A tyrosine stands out in the binding site of this DUF3102 domain-containing protein from Bacteroidota, hydrogen-bonding to both backbone and side-chain atoms of a 63-residue minibinder. All complexes described here are computer models, and every outcome is a prediction drawn from them, not a measurement.

Target sequence: MNHLPFEKELIELADKDLSVREKLLKAGELSGGYHPEMENVHKANAKRLREIITEIGYPTVSKVGKEASDAAWLIIQHAIGEPEFMKECYTMMENESNDINPINKAYLYDRIRFFQSKPQRYGTQLTAEGMIYPVENKEALNKERKKANLPELSQEEINKIPEPEEIPEIESKDAEYTVWRKKVGWI

Starting binder: MSKSFLENMSSEIRERIEKIYEIIEEIKKKNGGKLPNSSSKAWQLNPEISLILDIERAIKQAE

Backbone model:
């Protein structure tokens, strides 16, 4: 009955993003670099989300509802060509932490670290081979995950995580990734 | 322990992400049980794959 401002729109924007991703995955077109159709939808969504933020501030759970707040987070997670926007959104999430799904904040923190070639905190990002990308502190990892309301990792999974010193080697396998990150401002 | 994670996941977005996960699993079947070696997987798909793995852990831990 009661609808919240921008609630439906945020969900629809995230759904459009995911439907484009589903289409391109089915067509086998996501095995190369950053696909132009994905980039276009990410940019359009980020632009619209900025306009919404200008009107209501960060779309927190109380402002737009849980589902729409998660949708806003997904838009931000996918705005990979806009490092400053992602970092600005993370700062807003920190300022509104009591009205934010803590899982979304943890994922965004790690996403930013991942693109900056820095160890992550919560173990939410993966290498190209599907291994958990290096973390700041393996011994503290499950404690940090519990704070963020994330499920525990098994000790077997934790033991397989590469050390932070391996990040240059992990990244050296993909020169295009490094070139792209420099172009957009991650490094 | 993991009930809070499951309760915080929006149903519409979760369903869409689960569909993407199923497509990724089909691709892995064609690639010997592994993700493709393409770098696009490292930076386009990682959060969705990791989120699905966390959903699976949460379900298992809630049993």
């Amino acid at each position: 009955m009661n609808h919240l401002p921008f609630e439906k729109e945020l969900i629809e924007l995230a759904d459009k993003d995911l439907s484009v991703r589903e289409k391109l995955l089915k067509a086998g077109e996501l095995s190369g670099g950053y696909h132009p159709e994905m980039e276009n939808v990410h940019k359009a969504n980020a632009k619209r989300l900025r306009e919404i933020i200008t009107e209501i501030g960060y779309p927190t759970v109380s402002k737009v509802g849980k589902e729409a707040s998660d949708a806003a987070w997904l838009i931000i997670q996918h705005a990979i060509g806009e490092p400053e926007f992602m970092k600005e959104c993370y700062t807003m999430m920190e300022n509104e932490s009591n009205d934010i799904n803590p899982i979304n904040k943890a994922y965004l923190y790690d996403r930013i670290r991942f693109f900056q070639s820095k160890p992550q905190r919560y173990g939410t990002q993966l290498t190209a081979e599907g291994m958990i990308y290096p973390v700041e502190n393996k011994e503290a990892l499950n404690k940090e995950r519990k704070k963020a309301n994330l499920p525990e990792l098994s000790q077997e999974e934790i033991n397989k995580i590469p050390e932070p010193e391996e990040i240059p080697e992990i990244e050296s396998k993909d020169a295009e990734y490094t070139v792209w990150r420099k172009k957009v401002g991650w490094i | 322990m993991s009930k809070s994670f499951l309760e915080n996941m929006s149903s519409e977005i979760r369903e869409r992400i689960e569909k993407i996960y199923e497509i990724i699993e089909e691709i892995k079947k064609k690639n010997g049980g592994k993700l493709p070696n393409s770098s696009s997987k490292a930076w386009q798909l990682n959060p969705e794959i990791s989120l699905i793995l966390d959903i699976e852990r949460a379900i298992k831990q809630a049993e």

The tyrosine is target Y107, and it meets the binder's third helix, which also sets W43 among the target's aromatic rings. The second helix lies along target L18, R21 and E22, while the first places F5 against target I103, L150 and P151. Each step modifies the running best, initially the starting binder, and is compared with it.

## Step 1: positions 20 and 48

The replacements I20->M and E48->D leave predicted binding about the same. Methionine covers target L18 and R21 as isoleucine does, and the shorter aspartate retains the salt bridge to target R21 and the hydrogen bond to H78. Both preserve the local chemistry, and neither is carried forward.

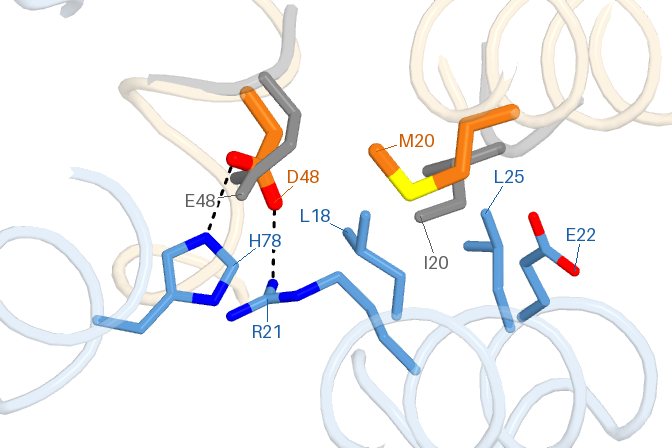
I20->M and E48->D near target L18, R21 and H78, with old side chains in gray, new ones in orange and target residues in blue. Here and below, any dashes link polar atoms that lie close in one sampled model; the discussion ignores those that don't recur across predictions.

## Step 2: position 44

Q44->N has a neutral predicted effect and is set aside. The shorter amide loses a hydrogen bond to the backbone of target G33 and contact with Y34, while the backbone bond to target R21 survives. The lost interactions appear to contribute little.

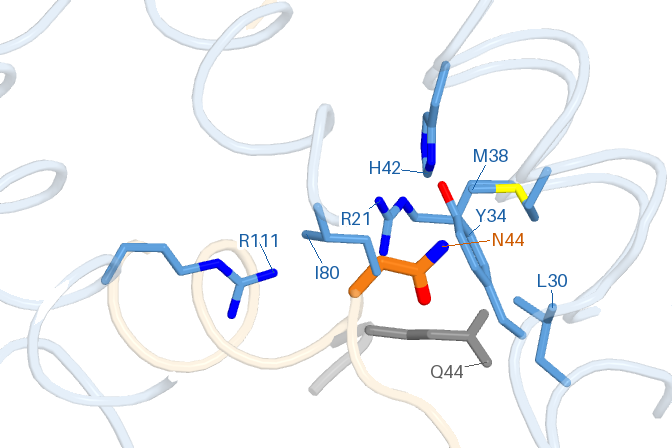
Q44->N with target R21, L30 and Y34.

## Step 3: position 46

With N46->Y, the design is predicted to bind about as well as before. Asparagine rests against target L126 and hydrogen-bonds to its backbone, whereas tyrosine finds no lasting partner. That bond seems dispensable here, but without a gain N46 stays.

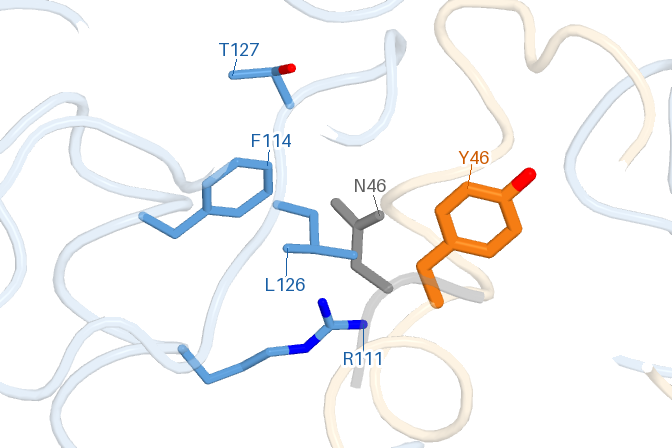
N46->Y with target R111, F114, L126 and T127.

## Step 4: position 47

P47->W is expected to hurt and is rejected. The compact proline sits against target R111, where a bulky indole may have no room. This remains an inference, because the variant cannot be placed reliably on the target.

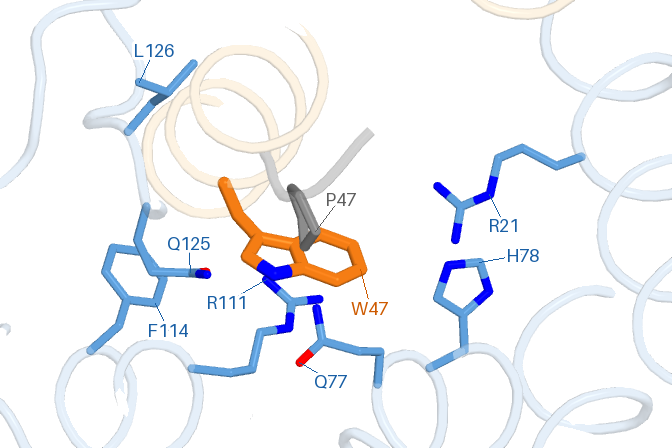
P47->W laid onto the earlier design's pose, with target Q77, R111 and F114.

## Step 5: positions 2 and 39

Together, S2->L and S39->Q make little predicted difference. Leucine firms up a glancing contact with target P151, and glutamine reaches beyond target D174 to A128 and Y177. Losses elsewhere, including hydrogen bonds to target N149 and N101, may offset these gains. The starting binder remains the running best.

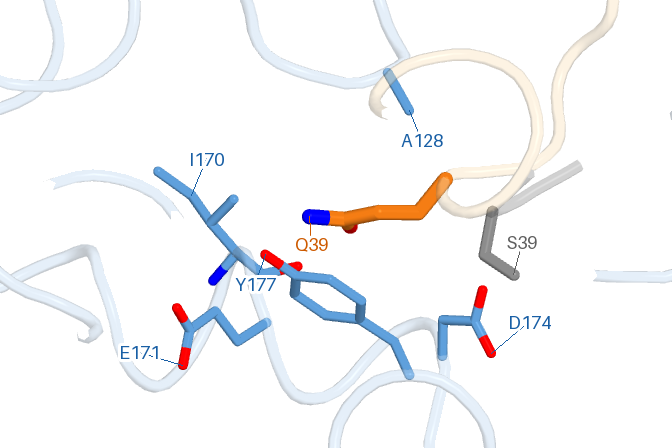
S39->Q with target A128, D174 and Y177.

## Step 6: positions 8 and 42

The design with N8->E and A42->F is predicted to bind better and becomes the running best. Like asparagine, glutamate hydrogen-bonds to target K66 and N101, and it adds contact with I103. Alanine reaches only target A128, whereas the phenyl ring extends across L126, T127 and A128. Burying more surface is a plausible benefit, although the two replacements cannot be credited separately.

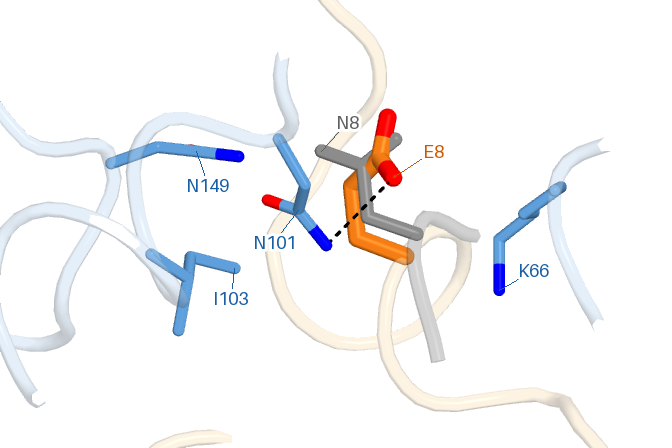
N8->E with target K66, N101 and I103.

## Step 7: positions 51 and 52

For L51->I with I52->G, the predicted effect is strongly positive, and both enter the running best. Isoleucine, which branches closer to the backbone than leucine, keeps the interactions with target Y107 and adds contact with W73. Position 52 has no persistent target partner before or after.

Elsewhere, binder E8 gains a salt bridge to target K66, and binder R14 gains one to target D70 along with a hydrogen bond to N104. The pair may let the helices settle differently against the site, but the share of each replacement is unknown.

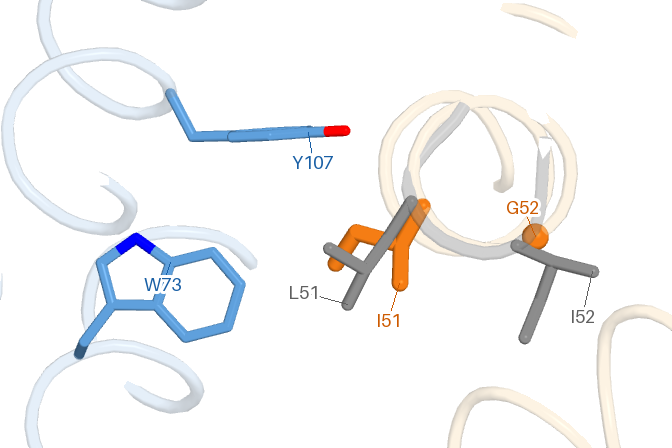
L51->I and I52->G with target W73 and Y107.

## Step 8: positions 54 and 57

D54->V and R57->N are expected to give a much weaker binder and are discarded. In the running best, D54 hydrogen-bonds to target Y107 and forms a salt bridge with R145, while binder R57 pairs with target E157. The variant has no dependable modeled position, but neutral side chains cannot form either salt bridge, a likely reason for the decline.

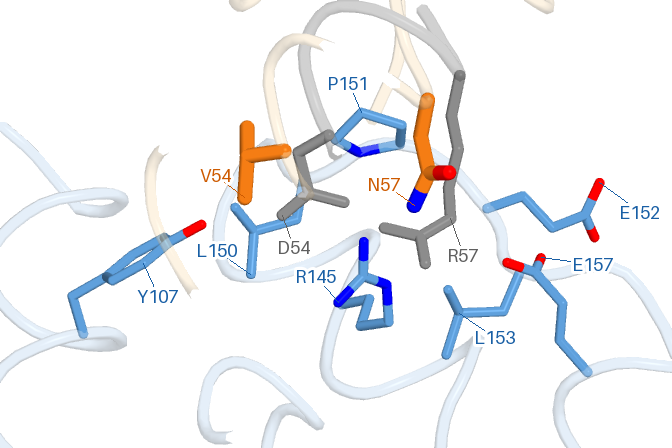
D54->V and R57->N laid onto the earlier design's pose, with target Y107, R145 and E157.

## Step 9: position 41

K41->G has a strongly negative predicted effect, so lysine stays. Its long side chain lies against target L30 and S31, whereas glycine only grazes G32 and D174. The binder shifts, its F5 leaving target L150 and P151 and its E8 losing the salt bridge to target K66. Glycine may both remove a supporting contact and loosen the third helix.

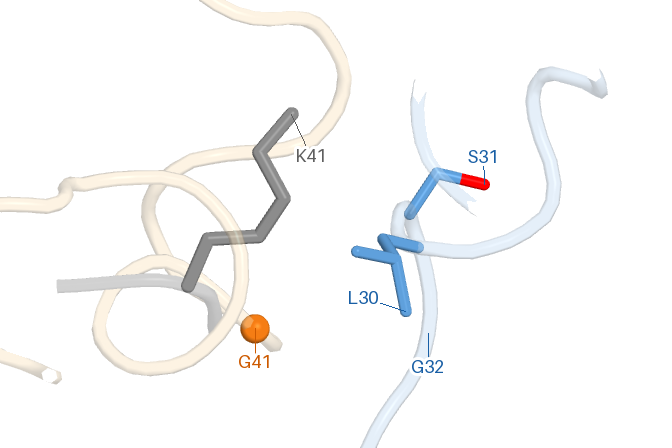
K41->G with target L30, S31 and G32.

## Step 10: positions 8 and 45

Combining E8->Y with L45->N is expected to hurt, and neither is kept. Tyrosine spreads over target N101, P102, I103 and N149 but gives up the salt bridge to K66 and the hydrogen bond to N101. Asparagine loses leucine's contact with target R21. The ring's broader coverage apparently fails to repay the combined losses.

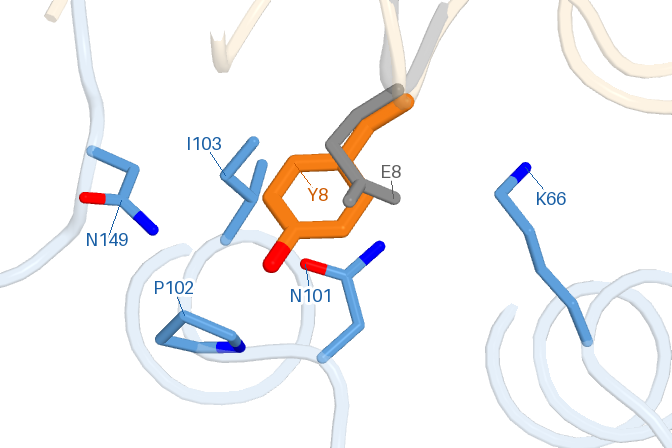
E8->Y with target K66, N101, P102, I103 and N149.

## Step 11: positions 13 and 42

The variant carrying I13->M and F42->L is predicted to bind far worse and is dropped. Methionine trades isoleucine's contacts with target L18, E67 and A71 for D70 and L74. Binder F42, which now lies against target F114, T127, A128 and Y177, gives way to a leucine that meets only G33. Binder R14 also loses its salt bridge to target D70. Both replacements are hydrophobic, suggesting that shape matters at one or both positions.

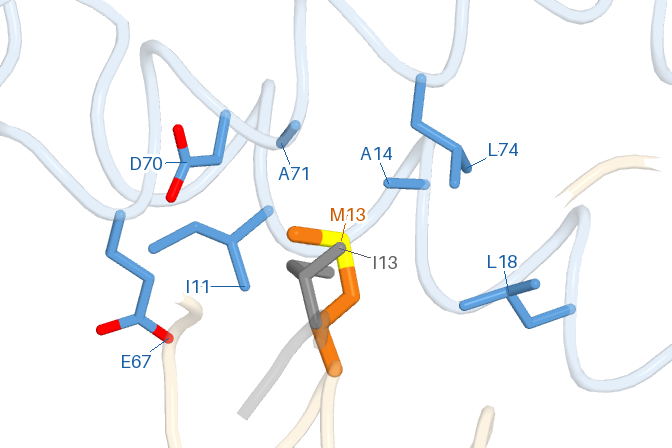
I13->M with target L18, E67, D70, A71 and L74.

## Step 12: positions 42 and 43

The predicted effect of F42->K with W43->Y is strongly negative, and the running best stands. Binder W43 occupies a pocket lined by target Y34, I80, F115, Y177 and W180. Tyrosine would offer less surface there, while lysine would bring a charge to the neighboring patch covered by binder F42. Either could be responsible, and the variant's placement is too uncertain to show new contacts.

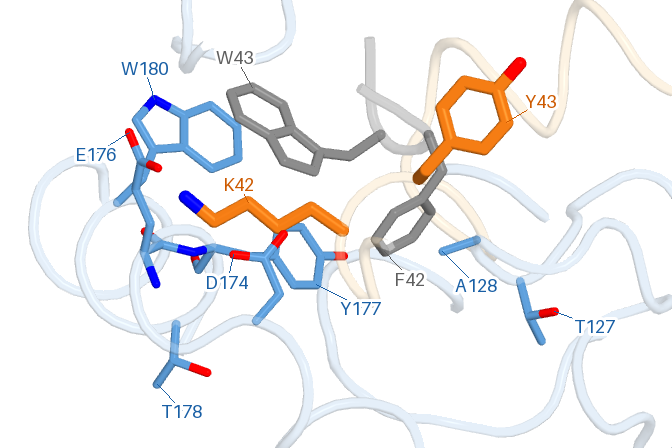
F42->K and W43->Y laid onto the earlier design's pose, with target T127, A128, Y177 and W180.

## Step 13: position 4

S4->E is expected neither to help nor to hurt and is not adopted. Serine and glutamate alike merely brush target N149 from a loop near the binder's start, consistent with a peripheral position.

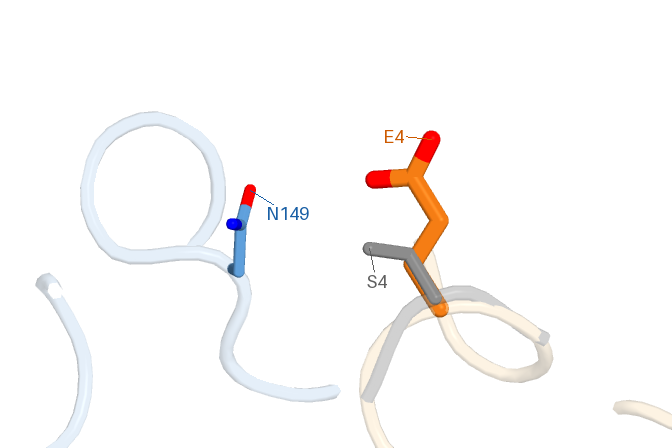
S4->E with target N149.

## Step 14: positions 40 and 57

S40->N and R57->K yield a design predicted to bind worse, so both are left behind. Position 40 is marginal to the interface in either form. Lysine preserves arginine's salt bridge to target E157 and contact with L153, and adds P151. Binder F42 loses touch with target F114, but the contacts offer no clear explanation.

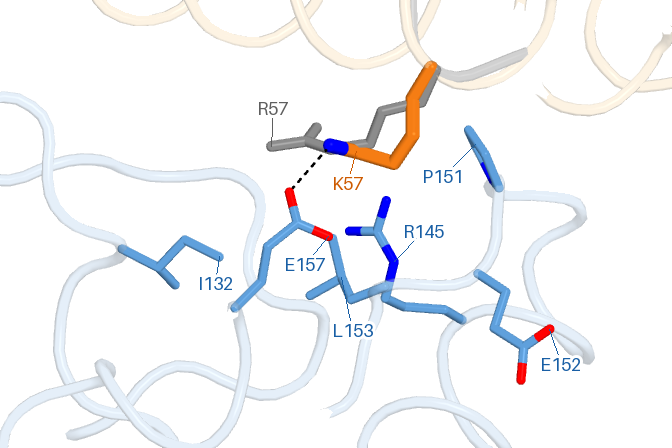
R57->K with target R145, P151, L153 and E157.

## Step 15: positions 5 and 11

With F5->H and S11->D, the design is expected to be a weaker binder and is not retained. The more polar histidine only skims target I103, L150 and P151, the hydrophobic patch that phenylalanine covers. Aspartate loses serine's faint contacts near the acidic target residues E67 and D70, and binder E8 loses its salt bridge to target K66. Poorer packing and charge repulsion are both possible causes.

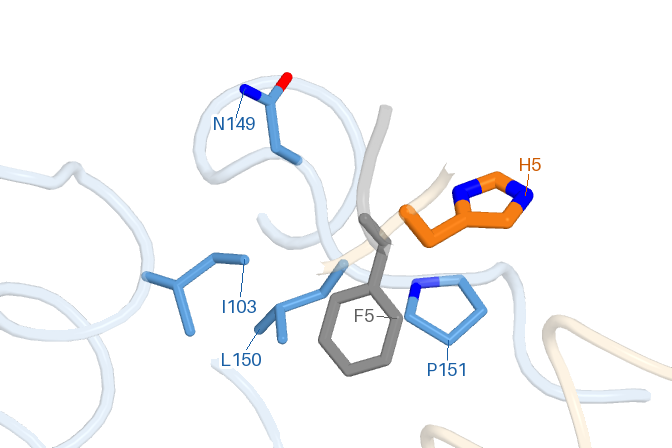
F5->H with target I103, N149, L150 and P151.

## Step 16: positions 5 and 50

Pairing F5->H with S50->D is expected to hurt greatly, and the pair is rejected. Binder S50 hydrogen-bonds to target Y107 and the backbone of T124, a setting that may not accommodate a larger, charged group. The decline exceeds that of the previous F5->H variant, which casts suspicion on aspartate, although it is not tested alone and no trustworthy complex emerges.

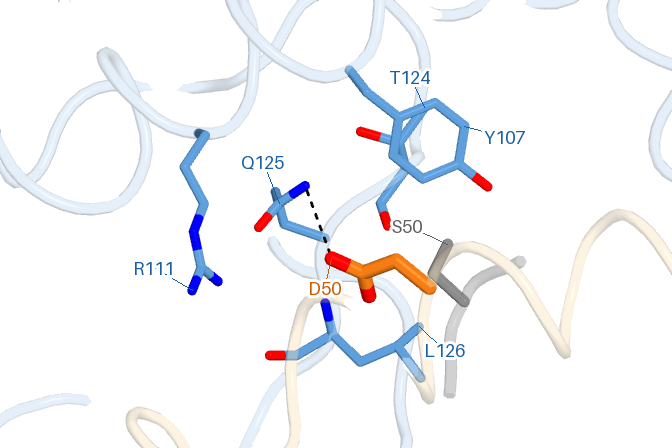
S50->D with target Y107, R111 and T124.

## Step 17: positions 11 and 47

S11->Y with P47->F is predicted to bind much worse, leaving the running best unchanged. Tyrosine finds no stable partner, and phenylalanine exchanges proline's contact with target R111 for a slight touch on R21. Bonds to target K66, E67 and N101 also disappear. Together with P47->W, this suggests that large rings fit poorly at position 47, though S11->Y may contribute.

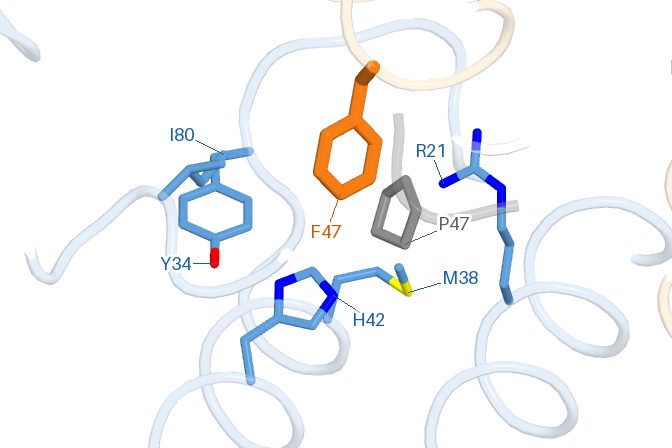
P47->F with the old binder laid onto the new pose, showing target R21, Y34 and I80.

## Step 18: position 15

E15->K has a positive predicted effect and joins the running best. Neither side chain makes sustained contact with the target, so direct interactions do not explain the gain. Reversing the charge may suit a helix that runs near target D15, E22 and E67. The evidence is mixed, however: an unfavorable approach of binder E12 to target E67 disappears, while one between binder E8 and target D70 appears.

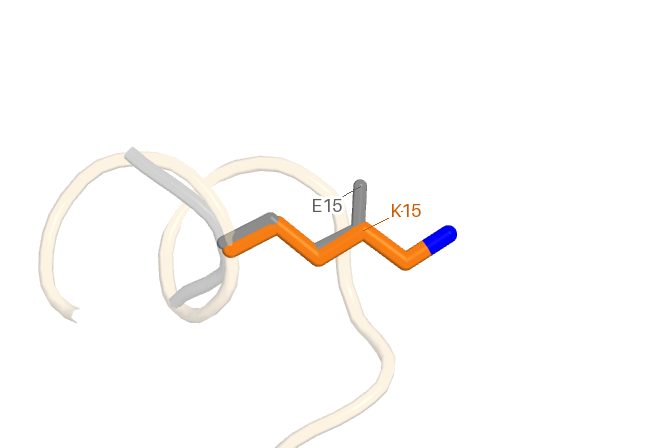
E15->K, with no target residue close enough to be drawn.

## What the target favors

The overall best design carries N8->E, E15->K, A42->F, L51->I and I52->G. It is predicted to bind far better than the starting binder, and its interface is modeled with confidence.

Final binder: MSKSFLEEMSSEIRKRIEKIYEIIEEIKKKNGGKLPNSSSKFWQLNPEISIGLDIERAIKQAE

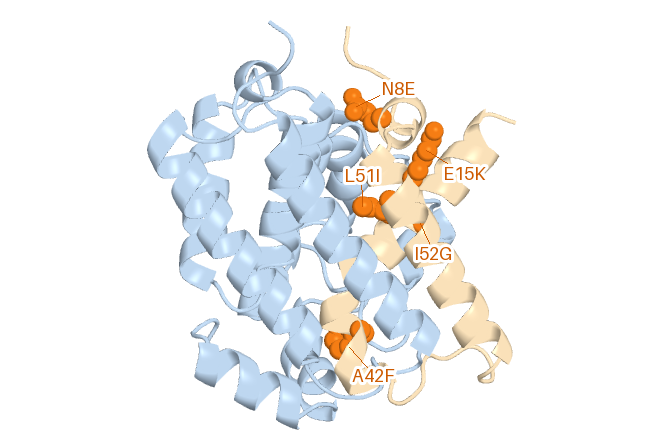
The whole final complex, with the target in pale blue, the binder in pale orange and side chains that differ from the start as orange spheres.

The predictions favor an interface built around the binder's third helix. At one end, they favor large aromatics, F42 and W43, against the target surface around F114 and Y177, supported by the long side chain of binder K41. In the middle, they favor compact P47 against target R111, with small, polar S50 and branched I51 beside target Y107, the isoleucine accompanied by G52. Farther along, acidic D54 and basic R57 complement target R145 and E157. On the other helices, the favored arrangement has hydrophobic F5 and I13, an acid at position 8 facing target K66, R14 paired with target D70, and lysine at position 15. Many of these preferences rest on paired replacements and are less certain individually.

The models tolerate the replacements tried at binder positions 2, 4, 20, 39, 44, 46 and 48, without reward. They argue against glycine at 41, bulky rings at 47 and neutralizing 54 and 57 together. More tentatively, they disfavor an acid at 50 and smaller or more polar substitutes for the aromatic side chains at 5, 42 and 43.